Side-chain changes in a nanobody against a Sel1 repeat family protein

A helical surface that mixes aliphatic and charged side chains poses a problem of balance: a binder has to cover the nonpolar groups closely without stranding the polar ones away from water. The site on this gammaproteobacterial Sel1 repeat family protein was such a surface, with leucine, isoleucine, valine and alanine lying among lysine, arginine and glutamine. All structures and effects on binding were computed with a model, and none was measured.

Target sequence: MIFKTLRYSVLLGLLISGQTFASTVFEDTLQEAKNGNPQAQSKLGNMYAEGRGTEQNNVKAFIWMSAAKANGDTASEHSLNTLRKRMSLKEVIDGQAKAAKCIGSHYQRCK

Starting nanobody sequence, numbered sequentially along the chain: EVQLVESGGGLVQAGGSLRLSCAASGFTISSHIMYWYRQAPGKEREWVAAISDDGETEYADSVKGRFTISRDNSKNTVYLQMNSLKPEDTAVYYCNVYLWTSSGPLLGYWGQGTQVTVSS

Folding the sequences together gives this model.
């Protein structure tokens, strides 16, 4: 009884501690994208477009794919064209305004 | 060089109408989404209307049913027909487009604006 309880408490404590010190792929990709890494910006855009590691969001996908394109990532031009075909006009209106601000602020204002 | 020049603003009585024009130069509007924004004194600039390259339109709720955005690609010009004007429509109205530069960045281009004043 005590031996089983101690085992579960230790395992639970390690999982909580591990989660506290680990960063997600999304968090790492976001940090690198903010630092101006075009491959990270492209990856982050695709993560938002597909809802991988974050909630799916066309507007945020558009913002980060646009940042990657602005930094010379040629794959993101194709990704943007594909994304735009499924975006509503309202989403594109919001996305264009926010993408221009994100790029113009050197990736500091990308919300 | 890219330029947007708004015209057609003025003073009008509530319930009246105005038609704004935005003449574009340095690019052709035919393949771009064109925008109207406005800024009232002491307020943030707010989106009013947009028209896509294929003629789809969207409007802010505050102007829907009263304002109509249109384009004439042959004149490289965008219009905003404003009907049933209210004092709260008083603002500087701006035309806007977002263009990819040849060096890569997506940039927003703005005109100098045209004043619309609606008196009670």
């Amino acid at each position: 009884m005590i031996f089983k309880t101690l085992r579960y408490s230790v395992l639970l404590g390690l999982l909580i501690s591990g989660q506290t010190f680990a960063s997600t792929v999304f968090e790492d990709t976001l940090q690198e994208a903010k630092n101006g890494n075009p491959q990270a910006q492209s990856k982050l855009g695709n993560m938002y477009a597909e809802g991988r590691g974050t909630e799916q969001n066309n507007v945020k996908a558009f913002i980060w794919m646009s940042a990657a394109k602005a930094n010379g990532d040629t794959a993101s031009e194709h990704s943007l064209n594909t994304l735009r075909k499924r975006m509503s006009l309202k989403e594109v209106i919001d996305g264009q305004a926010k993408a221009a601000k994100c790029i113009g602020s050197h990736y500091q204002r990308c919300k | 060089e890219v330029q947007l020049v708004e015209s057609g603003g003025g003073l009008v009585q509530a319930g009246g109408s105005l038609r704004l024009s935005c003449a574009a130069s340095g690019f052709t509007i035919s393949s771009h989404i064109m925008y109207w924004y406005r800024q009232a004194p002491g307020k943030e600039r707010e989106w009013v209307a947009a028209i896509s390259d294929d003629g789809e339109t969207e409007y802010a709720d505050s102007v829907k049913g009263r304002f109509t955005i249109s384009r004439d690609n042959s004149k490289n010009t965008v219009y905003l027909q404003m009907n049933s004007l209210k004092p709260e429509d008083t603002a500087v109205y701006y035309c806007n487009v977002y263009l990819w530069t040849s060096s890569g960045p997506l940039l927003g281009y703005w005109g100098q604006g045209t004043q619309v004043t609606v008196s009670s």

In the starting model, binder I33 in CDR1 lay against target L89 and V92, while Y35 touched target I93 and hydrogen-bonded to Q96. Framework W47 and the CDR2 residues A50, S52, E56 and E58 gathered around target L89, K90 and I93. In CDR3, Y98 covered target Q96, A97 and A100, and W100 met target S66, K69, A70 and L80. Each variant was made from, and compared with, the best design so far, called the reference.

Y35R/Y98M left the modelled likelihood of binding about the same, and the starting design remained the reference. Binder R35 kept the hydrogen bond to target Q96 but gave up I93, and M98 reached Q96 without the neighbouring alanines. New contacts from binder W100 to target I103 and from binder L106 to Q96 may have offset these losses.

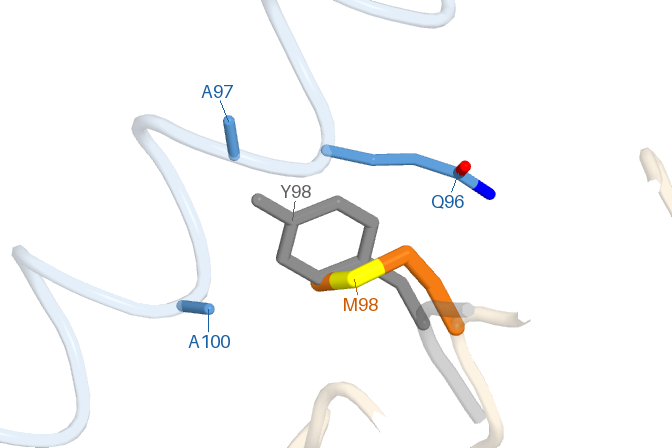
Y98M near target Q96, A97 and A100, with the old side chain gray, the new one orange and target residues blue. Only one of the repeated predictions is pictured each time, with dashes for its possible hydrogen bonds; the text follows the consensus of the predictions, so the two can differ.

I33W/W100L was far less likely to bind, by the model, and yielded no reliable placement. A large indole replaced the isoleucine beside target L89 and V92, while CDR3 lost the indole that had spanned S66, K69, A70 and L80. Crowding at the first position or poor coverage at the second could have been responsible.

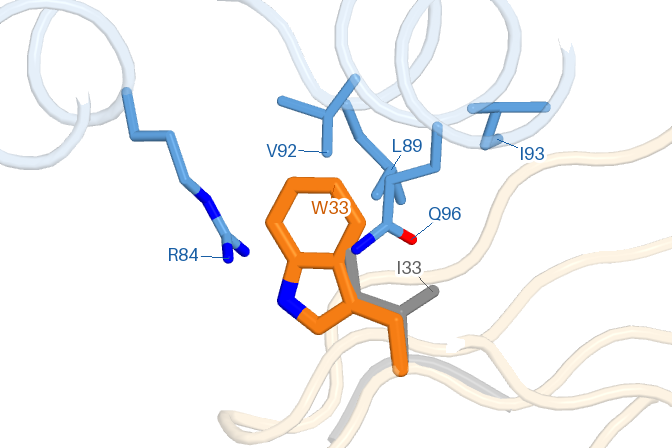
I33W overlaid on the reference pose, with target R84, L89, V92, I93 and Q96.

With Y98K, the predicted chance of binding fell. The lysine touched target Q96 but not A97 or A100, and binder Y35 lost I93, although binder L106 gained target A99 and A100. A flexible, charged chain was probably a poor substitute for a ring over these small nonpolar residues.

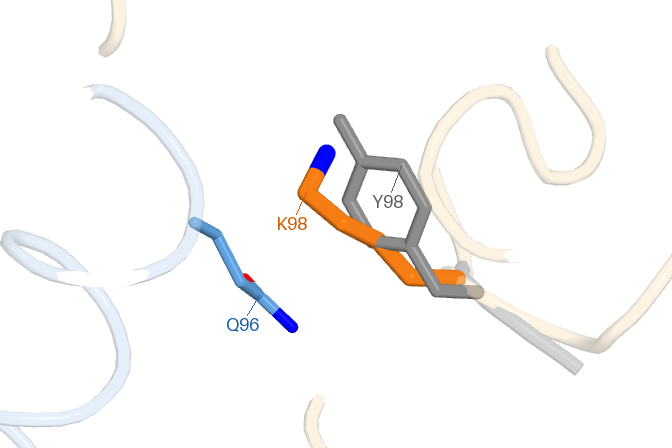
Y98K beside target Q96, with the old binder overlaid on the new pose.

S52Y made binding much less likely in the model, which could not settle on a complex. The small CDR2 serine had rested directly against target L89, suggesting that there was too little room for a phenol ring.

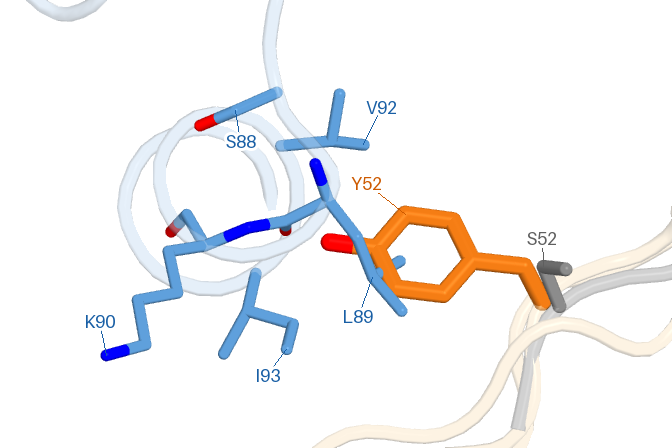
S52Y overlaid on the reference pose, with target S88, L89, K90, V92 and I93.

The model judged L106V less likely to bind. This CDR3 leucine had only grazed target Q96, A99, A100 and I103, whereas the valine sat against S66, K69 and A70 in a shifted pose. Binder Y98 lost target A97 and A100, so even a lightly engaged residue may have helped to position the loop.

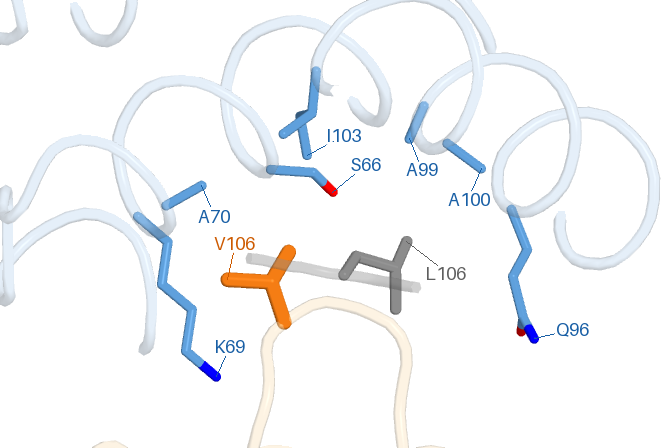
L106V with target S66, K69, A70, Q96, A99, A100 and I103.

W100N also lowered the modelled likelihood of binding. In place of the broad tryptophan contact, the asparagine hydrogen-bonded to target K69, N81 and the backbone of E77. The pose moved, separating binder Y35 from target I93 and binder Y98 from A97. The new polar bonds apparently did not repay the lost nonpolar coverage.

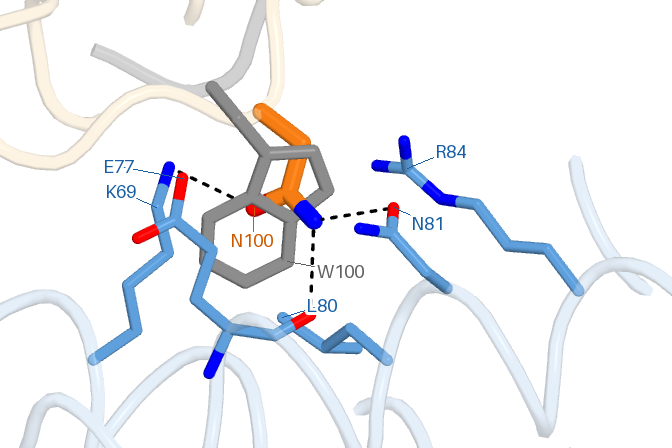
W100N with target K69, E77, L80, N81 and R84, the old binder overlaid on the new pose.

For I33Q, binding was predicted to be far less likely, and no dependable pose emerged. The isoleucine had faced target L89 and V92, whose side chains cannot form hydrogen bonds. An amide there would probably have shed water without finding a partner.

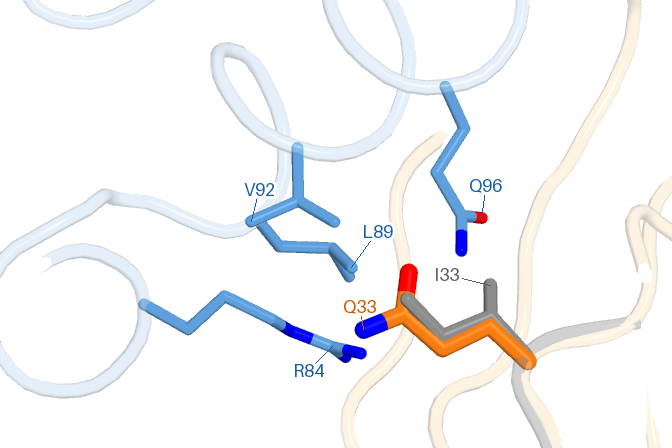
I33Q overlaid on the reference pose, with target R84, L89, V92 and Q96.

Y98L sharply reduced the computed chance of binding. The leucine kept target Q96 but missed A97 and A100, and as the binder shifted, its Y35 left target I93 and its W100 left A70. Nonpolar character alone thus seemed insufficient at position 98.

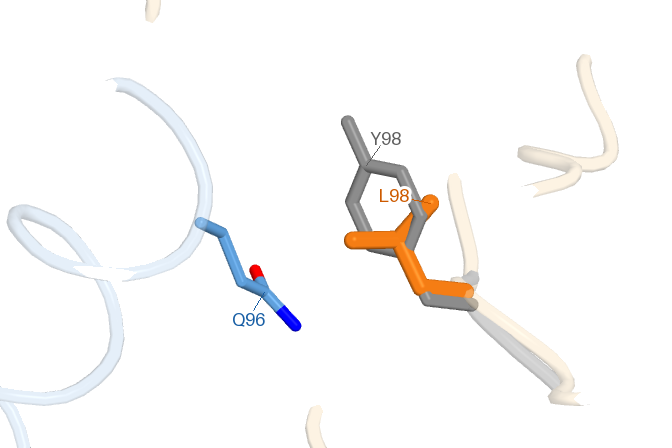
Y98L beside target Q96, with the old binder overlaid on the new pose.

E56R/Y98D was much less likely to bind, according to the model. Binder R56 only brushed target L89, and D98 abandoned the Q96 region for a salt bridge with R84. The displaced pose also paired binder E58 with target K90, but broke the contacts of binder I33 with V92 and Y35 with I93. These ion pairs appeared not to compensate, though the effects of the two changes could not be separated.

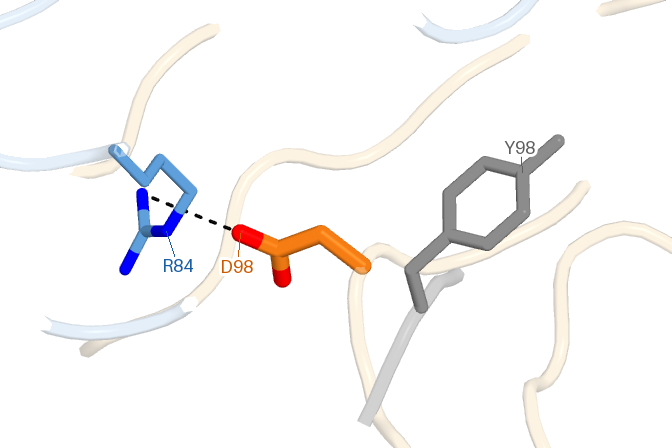
Y98D beside target R84, with the old binder overlaid on the new pose.

S52Y/Y98V produced a large fall in the predicted likelihood of binding, with no credible docked arrangement. It added bulk beside target L89 and removed the ring over Q96, A97 and A100. Because S52Y alone had behaved the same way, the result said little about the valine.

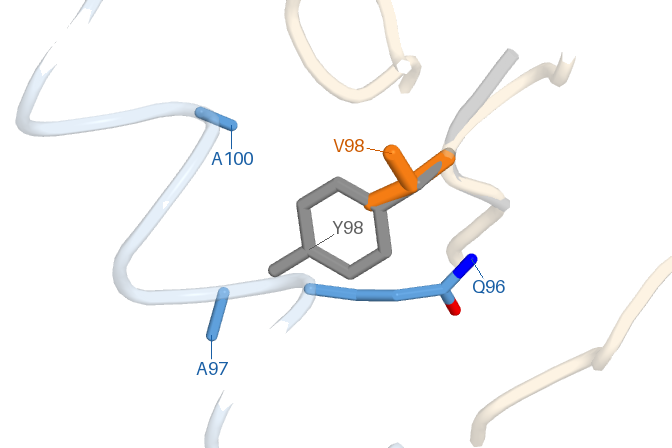
Y98V overlaid on the reference pose, with target Q96, A97 and A100.

By the model, A50S/E58P was less likely to bind. Binder S50 still touched target I93, and P58 still met L89, K90 and I93, while binder I33 traded V92 for I93. The contacts did not explain the decline. A hydroxyl beside a nonpolar residue, the loss of a negative charge near K90 and the backbone constraint of proline were all possible costs.

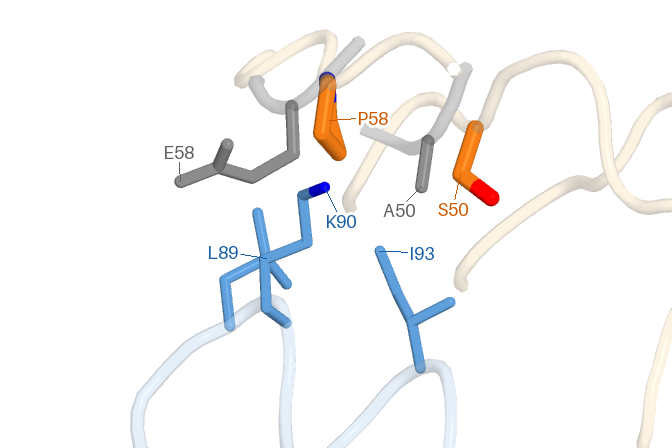
A50S/E58P with target L89, K90 and I93.

Y98H reduced the predicted chance of binding. The smaller, more polar ring retained only target Q96. The pose shifted, with binder W100 moving from target S66 to F62 and R84, and binder Y35 losing I93. Histidine seemed unable to hold the arrangement that tyrosine had supported.

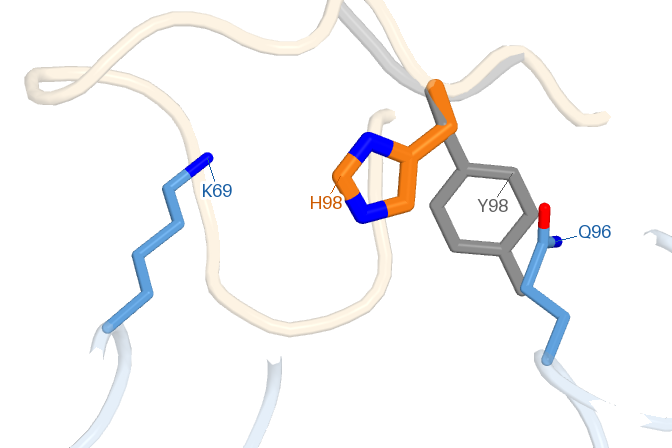
Y98H with target K69 and Q96, the old binder overlaid on the new pose.

E58F made the nanobody far less likely to bind in the model. The phenylalanine touched target L89 and K90 but not I93, and binder K64 no longer sat near the like charge of K90. Such modest differences hardly accounted for so large a drop. As with the proline variant, removing a carboxylate near the target lysine may have contributed.

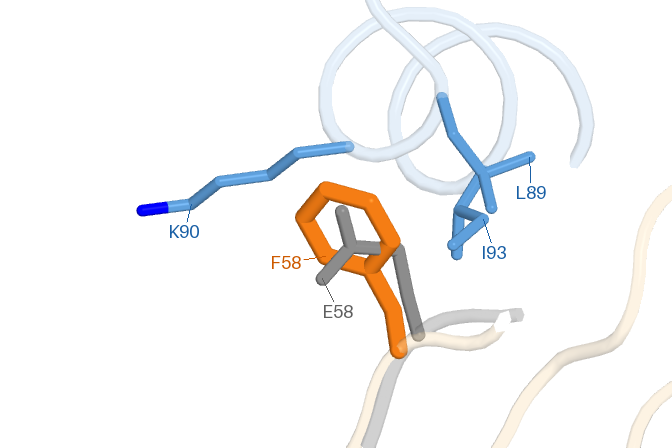
E58F with target L89, K90 and I93.

Binding became less likely, by the model, with Y98G. Glycine scarcely reached target Q96, which in the shifted pose accepted new contacts from binder Y35 and N96, while Y35 lost target I93. The missing ring was a plausible cause, but the contacts did not show why glycine cost less than leucine.

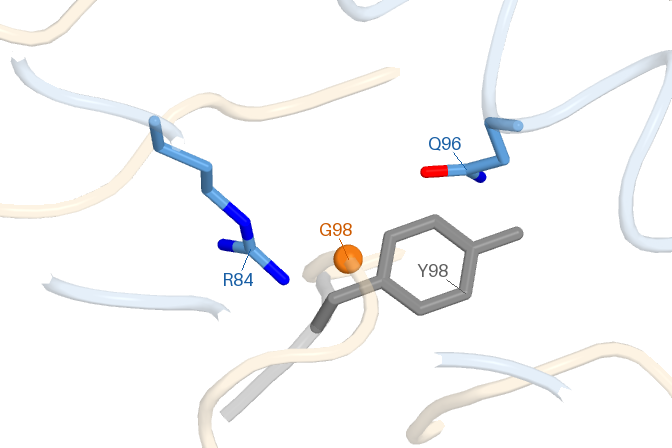
Y98G with target R84 and Q96, the old binder overlaid on the new pose.

I33L was more likely to bind, by the model, and became the reference. The leucine lay against target V92 and I93 rather than L89 and V92. Binder Y35 gained a hydrogen bond to the backbone of I93, and binder L106 reached target A100. Moving the branch point preserved the aliphatic character and may have let the neighbours settle more closely.

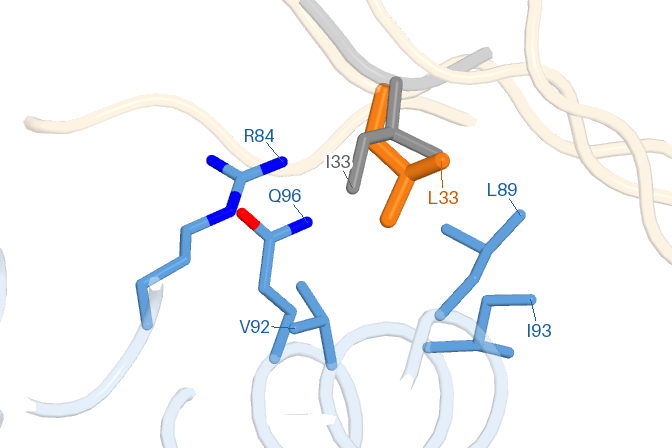
I33L with target R84, L89, V92, I93 and Q96.

On this background, Y98F lowered the computed likelihood of binding and was not kept. Phenylalanine covered target Q96, A97 and A100 just as tyrosine had. The result pointed to a role for the hydroxyl, although no contact revealed what it was.

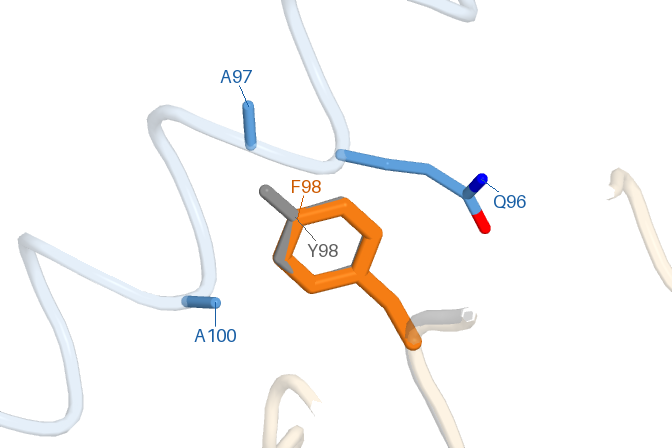
Y98F with target Q96, A97 and A100.

D53E/P105G raised the predicted chance of binding, and both changes joined L33 in the reference. In CDR2, D53 had lacked a stable partner, whereas the longer glutamate formed a salt bridge with target R84. In CDR3, P105 had skimmed target A70 and I103, and the glycine made no lasting contact. The contacts that binder L33 and Y35 had gained with I93 disappeared. The salt bridge was an attractive explanation, but added loop flexibility could also have helped, and neither change was tested alone.

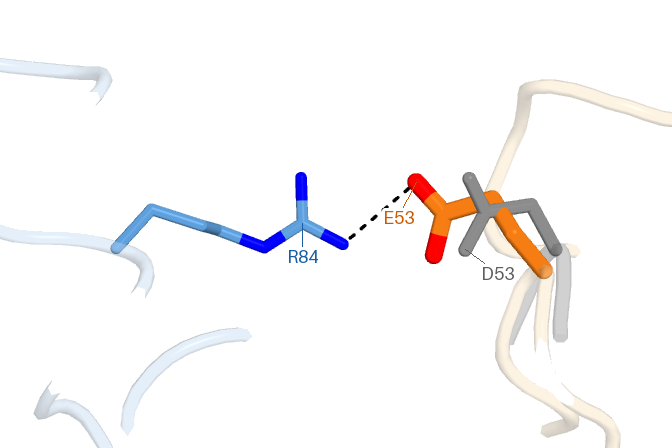
D53E with target R84.

The model found L33V more likely to bind, and it became the reference. In the preceding design the leucine had touched target L89 and V92. The valine kept only L89, and binder S52 regained contact with that residue. A shorter side chain may have let CDR1 and CDR2 close around L89 more comfortably.

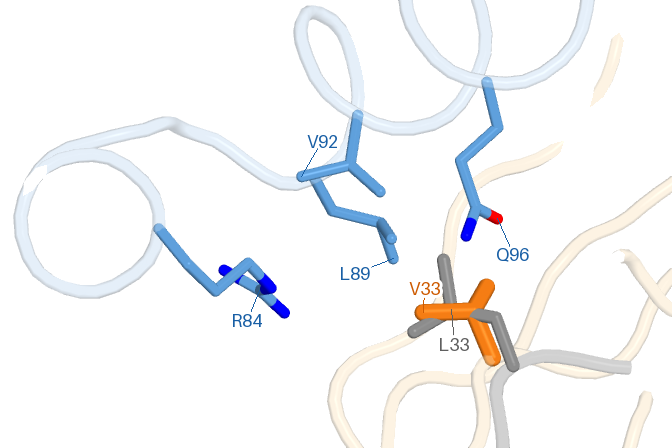
L33V with target R84, L89, V92 and Q96.

The best design overall carried I33V/D53E/P105G. By the model it was far more likely to bind than the starting nanobody, and its interface was predicted with confidence.

Final sequence: EVQLVESGGGLVQAGGSLRLSCAASGFTISSHVMYWYRQAPGKEREWVAAISEDGETEYADSVKGRFTISRDNSKNTVYLQMNSLKPEDTAVYYCNVYLWTSSGGLLGYWGQGTQVTVSS

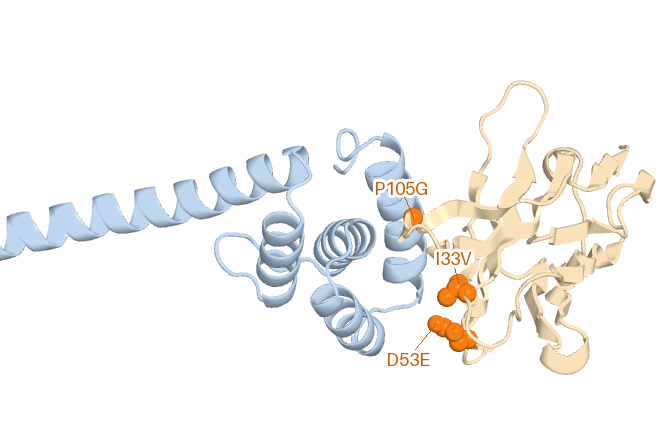
The final complex, with the target pale blue, the binder pale orange and side chains that differ from the start as orange spheres.

The predictions favored a close fit around target L89 and I93, with a compact aliphatic residue at binder position 33, the small S52, and Y35, W47 and A50 retained against I93. They favored tyrosine at binder position 98 over target Q96, A97 and A100, where every single replacement did worse and methionine was tolerated in combination with Y35R. The broad ring of W100 suited target S66, K69 and A70, with binder L106 beside A99 and A100. Glutamate was preferred at binder position 58 near target K90 and, at least together with G105, at position 53 facing R84. The predictions argued against an amide at position 33, bulky rings at 52 and 58 and possibly 33, and new hydrogen bonds or salt bridges obtained at the expense of the aromatic contacts in CDR3.